Biochemist: The target is a bacterial DUF4222 domain-containing protein: METIRRTRGVPAKRGGRVFDRNLGRFGTIMSARAGYLRIRLDGSRYPTCYHPTWRLDYLDDQGQVIKSTAE

The starting antibody Fv, numbered sequentially along each chain, is: VH: QVQLVQSGAEVKKPGASVKVSCKASGYNIRLHVMNWMRQAPGQGLEWMGWIFALYNSTTYADKFQGRVTFTLDTSISTAYMELSRLRSDDTAVYYCARRNLSTTLSVIDKWGQGTLVTVSS VL: DVVMTQSPLSLPVTLGQPASISCRSSQSVDEGGGEAQLHWYLQKPGQSPQLLIYLASDRDWGVPDRFSGSGSGTDFTLKISRVEAEDVGVYYCMQDLNVPFTFGQGTKLEIK

Predicted starting complex, target first:
């Protein structure tokens, strides 16, 4: 997780909330693997792989967007 | 009870624009994503994109990029879809459809009744 | 784009008999370890689509248990154990794992 934060400049953390700007869905960061995030979208039982900078909004604990990534 | 009530049927000439309204009731339109679909006569369904008021965010399907605009007026709980430079193959029933953004279910679960747009010369 | 292919496209069924509808996607709609983002809608005559099954196998609220969904990867099936008159309409599968979201061509179920 720390490697992704440092190399990609995103506030990724376990339990961090995101909004997928491609699908229009919220999710929770569960883990990181091989430079990708494992994000569980709301309503799904299982996480899926996300590129940390591809169309993601990173949220603070208040639901505010603190980092928006380009494509 | 969640309801999406759309504006009435429209007849347009090629080159014109159309703006379809979708009034939401029974939920807060700011907290859920609104999708738009269309269905040409005798054909299947086609996704056009979505809008989300909370982050003022939109996504348009590539096919419609540059011709479609989604807007919201949250004060009257109404979503709008405007399609410009109409052609005859834009003749279809247009639907708004809500994606429910609950933590236990995230799916397109409620559709408006549809709005027929006919484009003829 | 993910192409969703349904079969059959026309399904005449005798009341009380089972029905089965196939949906195949051109690529997997369940990313490794994820649930299938595959949903079934029914469009009854003169109505808008209504959700029946989400995530391949979960029935929406109020959907009778004679409807069941199954499948994974690229192959999915909707089954009706005993067809009733109110089941008439066009059934669509839809994927929302990938943009653009895409639908199957539809399967028209009718009573013969």
């Amino acid at each position: 997780m720390e490697t992704i934060r440092r190399t990609r400049g995103v506030p990724a953390k376990r339990g961090g909330r995101v909004f997928d700007r491609n699908l229009g869905r919220f999710g929770t960061i569960m883990s990181a693997r091989a430079g990708y995030l494992r994000i569980r979208l709301d309503g799904s039982r299982y996480p899926t792989c996300y590129h940390p900078t591809w169309r993601l909004d990173y949220l603070d604990d208040q639901g505010q967007v603190i980092k928006s990534t380009a494509e | 009870q969640v309801q999406l009530v759309q504006s009435g049927a429209e007849v347009k000439k090629p080159g014109a624009s159309v703006k379809v309204s979708c009034k939401a009731s029974g939920y807060n339109i700011r907290l859920h994503v609104m999708n738009w679909m269309r269905q040409a006569p005798g054909q299947g369904l086609e996704w056009m994109g979505w809008i989300f008021a909370l982050y003022n965010s939109t996504t348009y399907a590539d096919k419609f990029q540059g011709r479609v605009t989604f807007t919201l007026d949250t004060s009257i709980s109404t979503a709008y879809m405007e399609l410009s430079r109409l052609r005859s193959d834009d003749t279809a029933v247009y639907y708004c459809a809500r994606r429910n953004l609950s933590t236990t279910l995230s799916v397109i679960d409620k559709w408006g009744q549809g709005t027929l747009v006919t484009v003829s010369s | 784009d993910v192409v969703m292919t349904q079969s059959p496209l026309s399904l005449p069924v005798t009341l009380g008999q089972p029905a089965s509808i196939s949906c195949r996607s051109s690529q997997s709609v369940d990313e490794g370890g994820g649930e299938a983002q595959l949903h079934w809608y029914l469009q009854k005559p003169g109505q808008s689509p209504q959700l029946l099954i989400y995530l391949a196998s979960d029935r929406d609220w109020g959907v009778p248990d004679r409807f069941s969904g199954s499948g994974s990867g690229t192959d999915f099936t909707l089954k009706i154990s005993r067809v009733e008159a109110e089941d008439v309409g066009v059934y669509y599968c839809m994927q929302d794992l990938n943009v653009p979201f895409t639908f199957g061509q539809g399967t028209k179920l009718e009573i013969k």

Structural biologist: The structures and the direction of every binding change are computed, with no measurement to confirm them.

Biochemist: What is the verdict on the first trial, VH L105K?

Structural biologist: Strongly beneficial, as predicted, so it becomes the working design. In CDR-H3, leucine and lysine alike only graze target G43, so the contacts don't explain the gain.

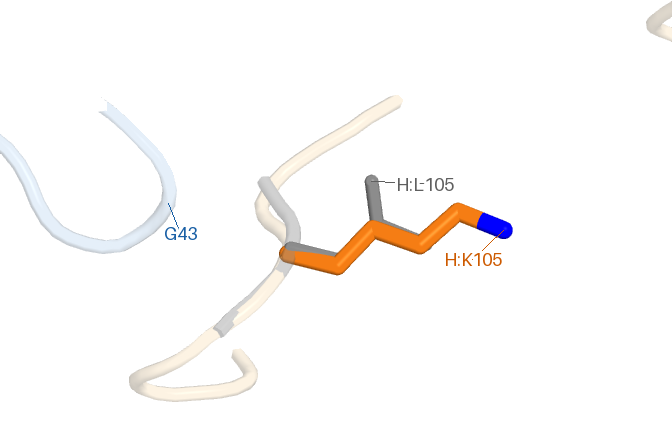
VH L105K beside target G43, with the old side chain gray, the new one orange and the target blue. The close-ups each come from a single predicted structure, whose polar contacts are dashed; the text goes by what most predictions agree on, which may be fewer bonds.

Biochemist: With VH W50N and VH K105L, would the binder hold on more firmly?

Structural biologist: No, it is predicted to hold far less firmly. The CDR-H2 tryptophan covers target F19 and R21 through G24, and hydrogen-bonds to the N22 backbone. The variant has no reliable pose. Asparagine probably cannot cover that surface, but undoing the lysine swap may also contribute.

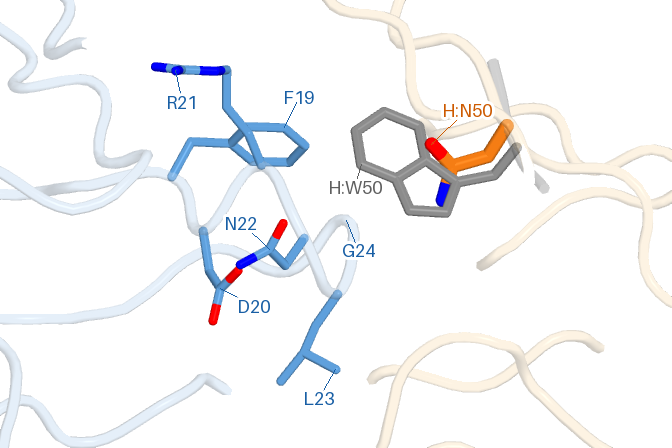
VH W50N with target residues F19 through G24.

Biochemist: Does VH V33P show enhanced affinity over the working design?

Structural biologist: No, predicted affinity is greatly diminished. This CDR-H1 valine rests against target F19 and G24, and with proline the binder cannot be placed confidently. Proline restricts the backbone and lacks an amide hydrogen, so it may distort the local structure.

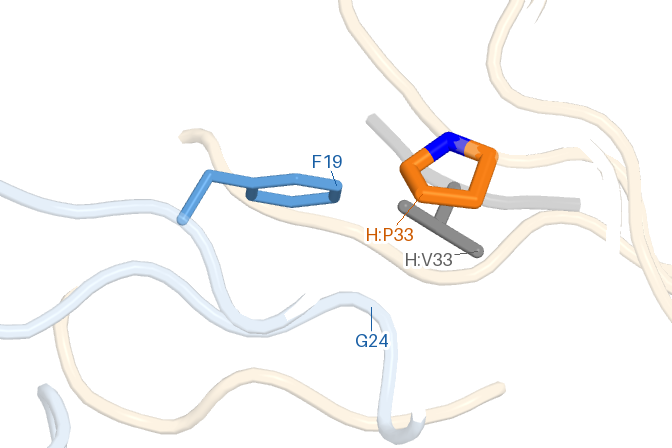
VH V33P with target F19 and G24.

Biochemist: Can you tell me whether VH S106M with VL F101Y improves or worsens binding?

Structural biologist: It worsens predicted binding sharply. The CDR-H3 serine hydrogen-bonds to target R25, and the CDR-L3 phenylalanine lies against target L23. No dependable pose emerges. Both swaps add bulk, and either might crowd the interface.

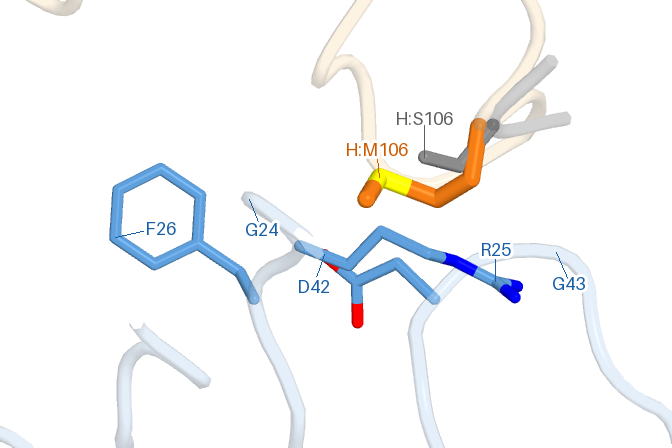
VH S106M with target R25, F26, D42 and G43.

Biochemist: And the verdict on VH S102D, T103R and S106N together?

Structural biologist: Highly detrimental in the prediction. Within CDR-H3, S102 skims target D42 and G43, T103 contacts target D42 and pairs backbones with G43, and S106 hydrogen-bonds to target R25. The variant's placement is uncertain, so I can only suggest that the larger side chains disturb this loop's fit.

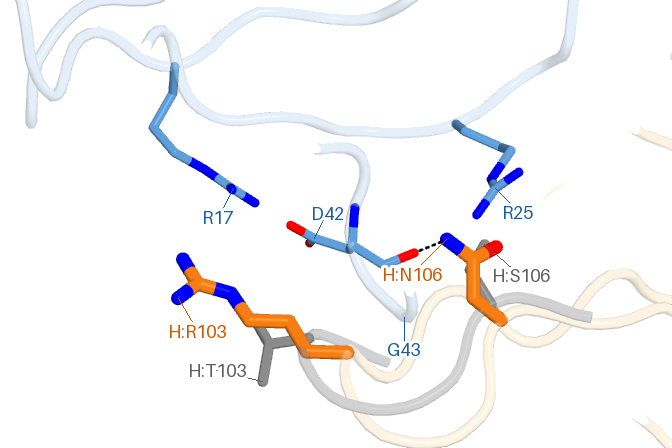
VH T103R and S106N with target R17, R25, D42 and G43.

Biochemist: Would VH Y55N with VL G34F give a firmer hold?

Structural biologist: No, a much weaker one is expected. The CDR-H2 tyrosine touches target F19, F26, L59 and V65 and hydrogen-bonds to the G63 backbone, whereas asparagine just bonds to target S68. In CDR-L1, glycine brushes target Y46 through T48, while phenylalanine meets target R25, L41, G43 and S44.

The binder also shifts. VH L54 settles onto target F19, L59 and V65, but VH V33 loses target G24, and VH W50 loses its packing and hydrogen bond with target N22. Either swap could drive that movement.

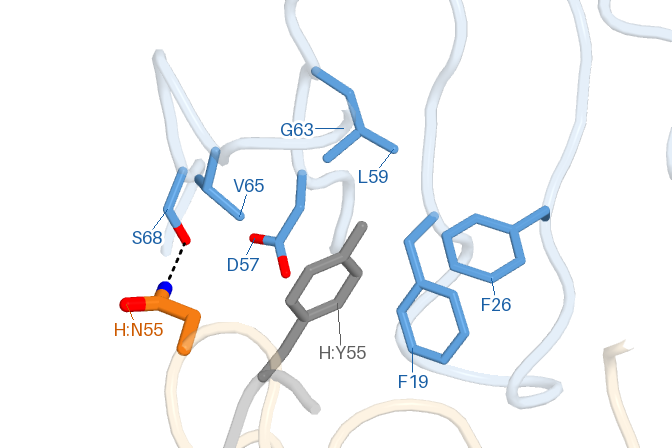
VH Y55N with target F19, F26, L59, G63, V65 and S68.

Biochemist: Is affinity enhanced by VH F52P, VH Y55R and VL F101T?

Structural biologist: No, computed affinity is far lower. VH F52 and Y55 share target F19 and F26, while VL F101 covers target L23. There is no trustworthy new pose, but stripping three aromatic rings from hydrophobic partners is a plausible cause.

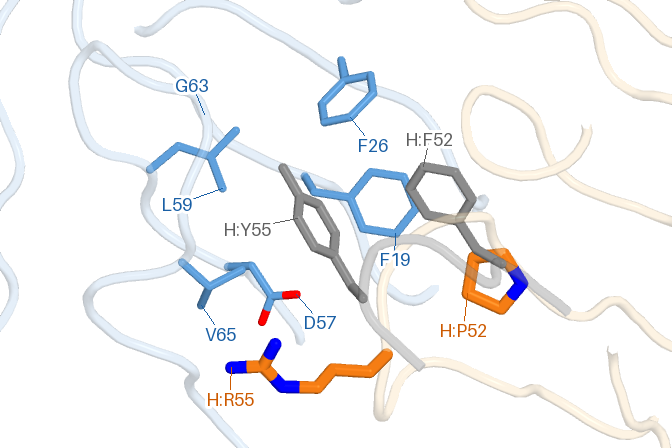
VH Y55R and F52P, laid onto the earlier design's pose, with target F19, F26, L59 and V65.

Biochemist: Does VH Y55L with VH T103E improve or worsen binding?

Structural biologist: Neither; the prediction looks neutral, and the working design still carries only VH L105K. Leucine keeps target F19, F26 and V65 but gives up L59 and the G63 hydrogen bond. Glutamate preserves the backbone bond to target G43 and the contact with D42, though it brings like charges together. Elsewhere, VH S106 loses its bond to target R25, while VL E31 gains a salt bridge to that arginine and a hydrogen bond to target S44. The gains and losses may cancel.

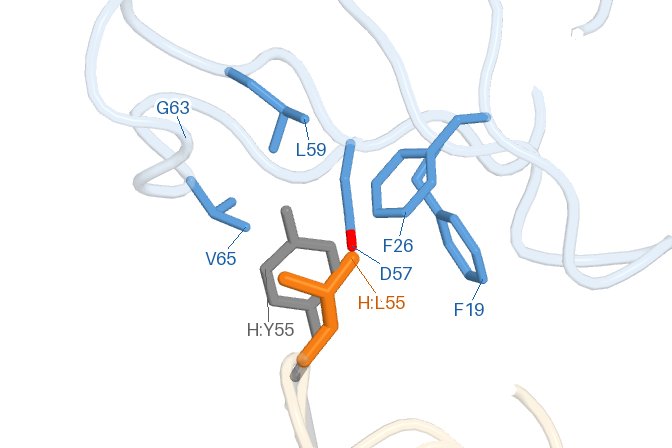
VH Y55L with target F19, F26, L59, G63 and V65.

Biochemist: Your verdict on VH L101F?

Structural biologist: Very detrimental to modelled binding. This CDR-H3 leucine sits against target F26, and phenylalanine leaves the pose unresolved. Both are hydrophobic, so the rigid ring's size or shape is the likelier problem.

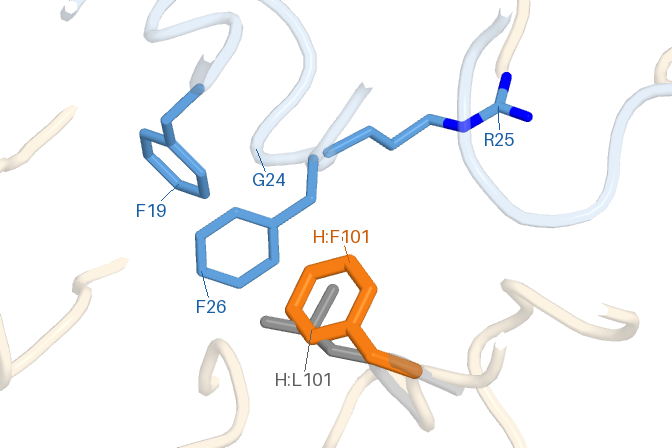
VH L101F with target F19, G24, R25 and F26.

Biochemist: If it carried VH T59H and R99L, would the binder grip more firmly?

Structural biologist: No, less firmly, the prediction says. In CDR-H2, histidine keeps threonine's hydrogen bonds to target R55 and the R21 backbone, and adds contact with target N22. In CDR-H3, leucine still touches target R25, without arginine's like charge. That sounds favorable, but VH S106 loses its bond to target R25. The neutral trial loses it too, so the contacts don't fully explain the decline.

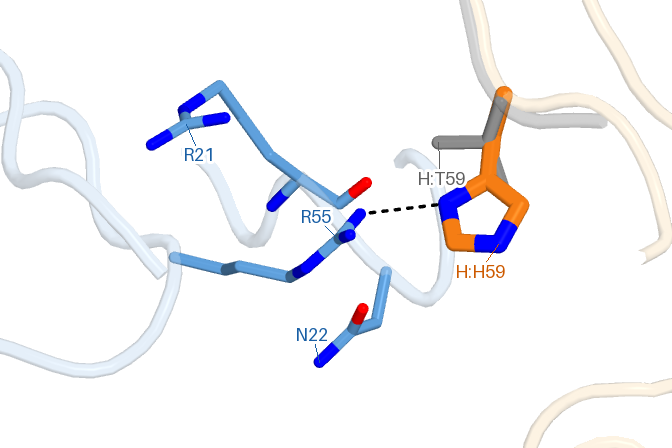
VH T59H with target R21, N22 and R55.

Biochemist: Does the variant with VH L101M, T103R and S106T show enhanced affinity?

Structural biologist: No, its expected affinity is much diminished. The original residues engage target F26, the D42 and G43 pair, and R25, respectively, and the new contacts cannot be assigned reliably. VH T103R now appears in two large losses, but never alone, so the blame stays open.

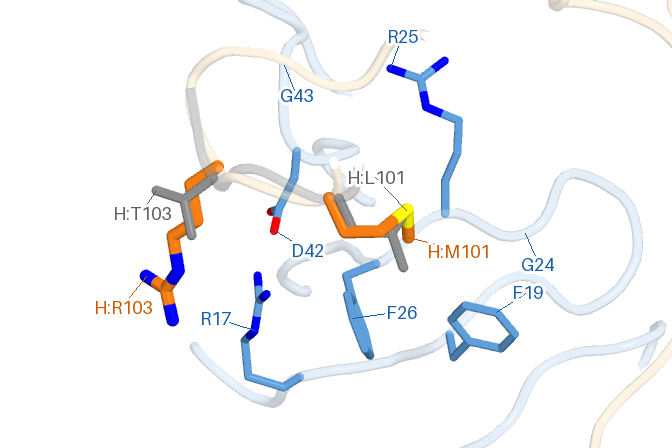
VH T103R and L101M with target R25, F26, D42 and G43.

Biochemist: Can you say whether VH W50E with VL L97E helps or hurts?

Structural biologist: It hurts badly in the prediction. The tryptophan spans target F19 and R21 through G24, while the CDR-L3 leucine only just reaches target L23. No convincing pose results. Losing the broad ring and putting carboxylates near nonpolar side chains could both be costly.

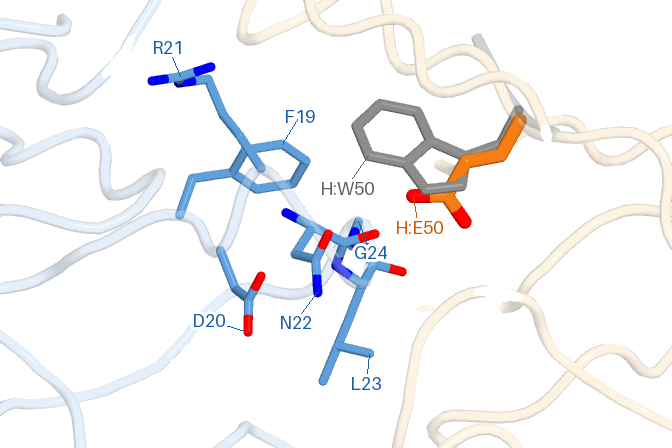
VH W50E, laid onto the earlier design's pose, with target F19 through G24.

Biochemist: What is the verdict on VH L101M with VL V99T?

Structural biologist: Predicted to be beneficial, and both join VH L105K in the working design. Methionine retains leucine's contact with target F26, perhaps because it can flex where phenylalanine cannot. In CDR-L3, threonine keeps valine's contact with target N22 and adds a hydrogen bond to it. A hydroxyl on a similarly shaped side chain should suit that polar neighbor, though this trial doesn't separate the swaps.

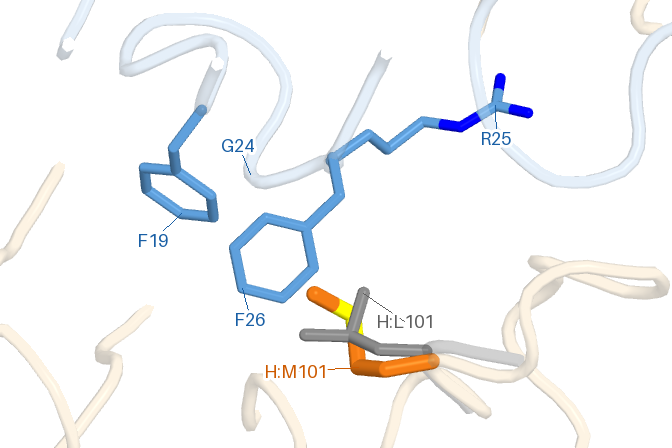
VH L101M with target F19, G24, R25 and F26.

Biochemist: Would the binder hold more firmly with VH V33L and VL F101M?

Structural biologist: No, far less firmly, as modelled. The valine meets target F19 and G24, and the phenylalanine meets target L23. Both replacements are hydrophobic, yet the variant has no well-defined pose, suggesting that shape matters at one or both positions.

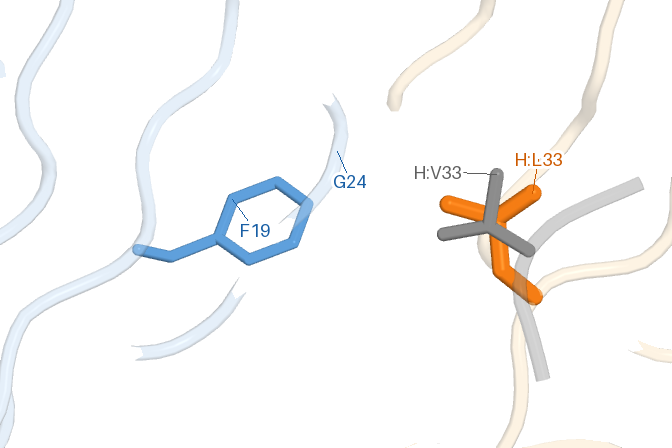
VH V33L with target F19 and G24.

Biochemist: Does VH T104Q enhance affinity over the working design?

Structural biologist: No, predicted affinity is diminished. Threonine and glutamine both make only glancing contact with target G43 from CDR-H3, so the interface offers no clear reason.

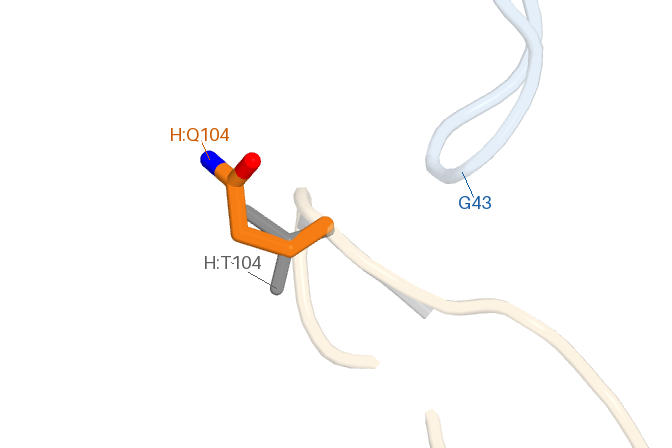
VH T104Q beside target G43.

Biochemist: Do VH S57D, VH R99I and VL F101L improve or worsen binding?

Structural biologist: They worsen computed binding greatly. The CDR-H2 serine lightly touches target F19 and R21, the arginine lies along target R25, and the phenylalanine rests on target L23. Without a credible new pose I can't divide the blame, although changing VL F101 again accompanies a large loss.

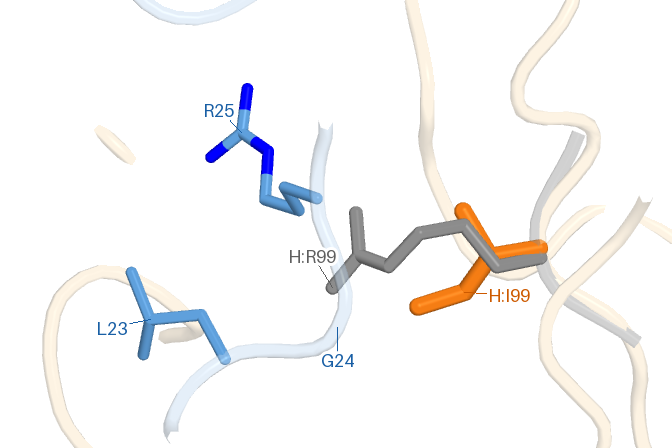
VH R99I, laid onto the earlier design's pose, with target L23, G24 and R25.

Biochemist: The verdict on VH S106D?

Structural biologist: Severely detrimental, by prediction. Serine hydrogen-bonds to target R25, so aspartate might seem to offer a salt bridge, but the pose becomes uncertain. Nearby target D42 may repel it, or the site may only accommodate something as small as serine.

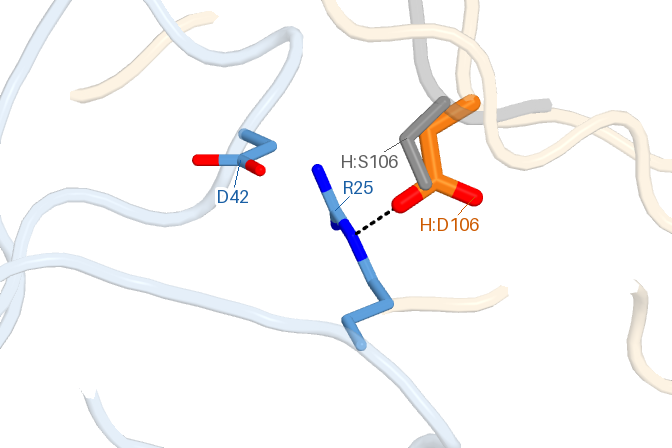
VH S106D with target R25 and D42.

Biochemist: With VH L54K, VH Y55L and VL E31N, would the hold be firmer?

Structural biologist: Yes, it is predicted to be firmer, and all three enter the working design. In CDR-H2, L54 grazes target F26, whereas lysine makes no consistent contact. Leucine at VH 55 keeps target F19, F26 and V65 while dropping L59 and the G63 bond. In CDR-L1, glutamate scarcely reaches target T48, but asparagine hydrogen-bonds to target S44. That bond may help, though no swap is isolated here.

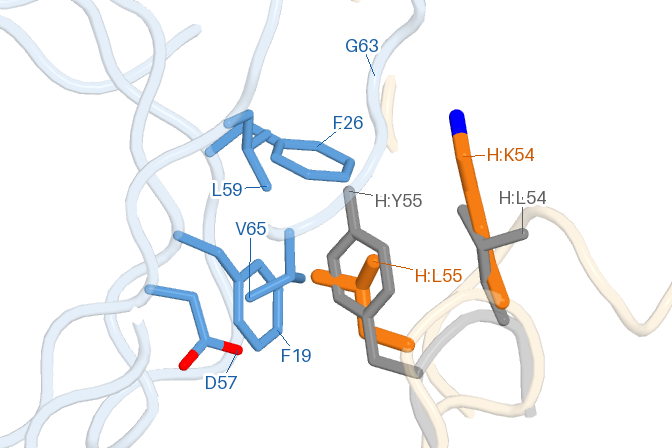
VH Y55L and L54K with target F19, F26, L59, G63 and V65.

Biochemist: Which design ranks best overall?

Structural biologist: The one carrying VH L54K, Y55L, L101M and L105K with VL E31N and V99T. It is predicted to bind far better than the start, with a confidently modelled interface.

Its sequence is: VH: QVQLVQSGAEVKKPGASVKVSCKASGYNIRLHVMNWMRQAPGQGLEWMGWIFAKLNSTTYADKFQGRVTFTLDTSISTAYMELSRLRSDDTAVYYCARRNMSTTKSVIDKWGQGTLVTVSS VL: DVVMTQSPLSLPVTLGQPASISCRSSQSVDNGGGEAQLHWYLQKPGQSPQLLIYLASDRDWGVPDRFSGSGSGTDFTLKISRVEAEDVGVYYCMQDLNTPFTFGQGTKLEIK

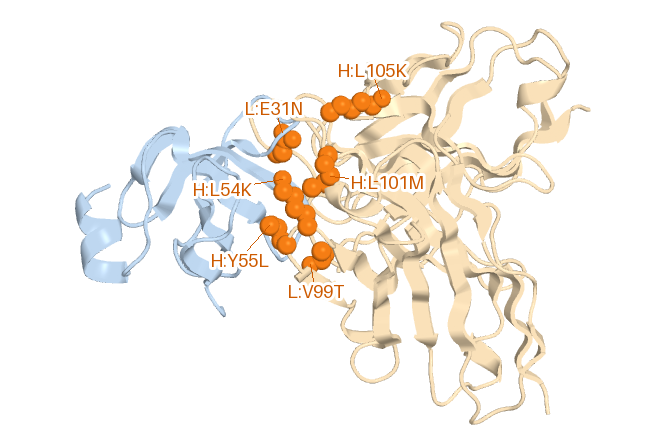
The whole final complex, with the target pale blue, the binder pale orange and side chains that differ from the start as orange spheres.

Biochemist: So what does this target want from a binder?

Structural biologist: The predictions favor closely fitted hydrophobic cover over target F19, L23, G24 and F26. Aromatic rings supply it at VH W50, VH F52 and VL F101, alongside a compact valine at VH 33. VH 55 can be tyrosine or leucine, either reaching target V65, and VH 101 suits leucine or methionine against target F26.

Around that patch, they favor mostly neutral hydrogen-bonding partners: VH T59 for the target R21 backbone, VL T99 for target N22, VL Q37 for target R25 and VL N31 for target S44. VH T103 pairs backbones with target G43, and VL E35 bonds to the target R45 backbone. Lysine at VH 105 gives the only predicted gain traceable to a single swap, despite hardly touching the target.

The clearest things to avoid are proline at VH 33, phenylalanine at VH 101, aspartate at VH 106 and, less severely, glutamine at VH 104, since each lowers predicted binding on its own. Replacing VH W50, VH F52 or VL F101, or putting asparagine or arginine at VH 55, also looks unfavorable, though that evidence comes from combined swaps. Simple charge matching is a poor guide near target R25, where the predictions favor designs that keep serine at VH 106 and even arginine at VH 99.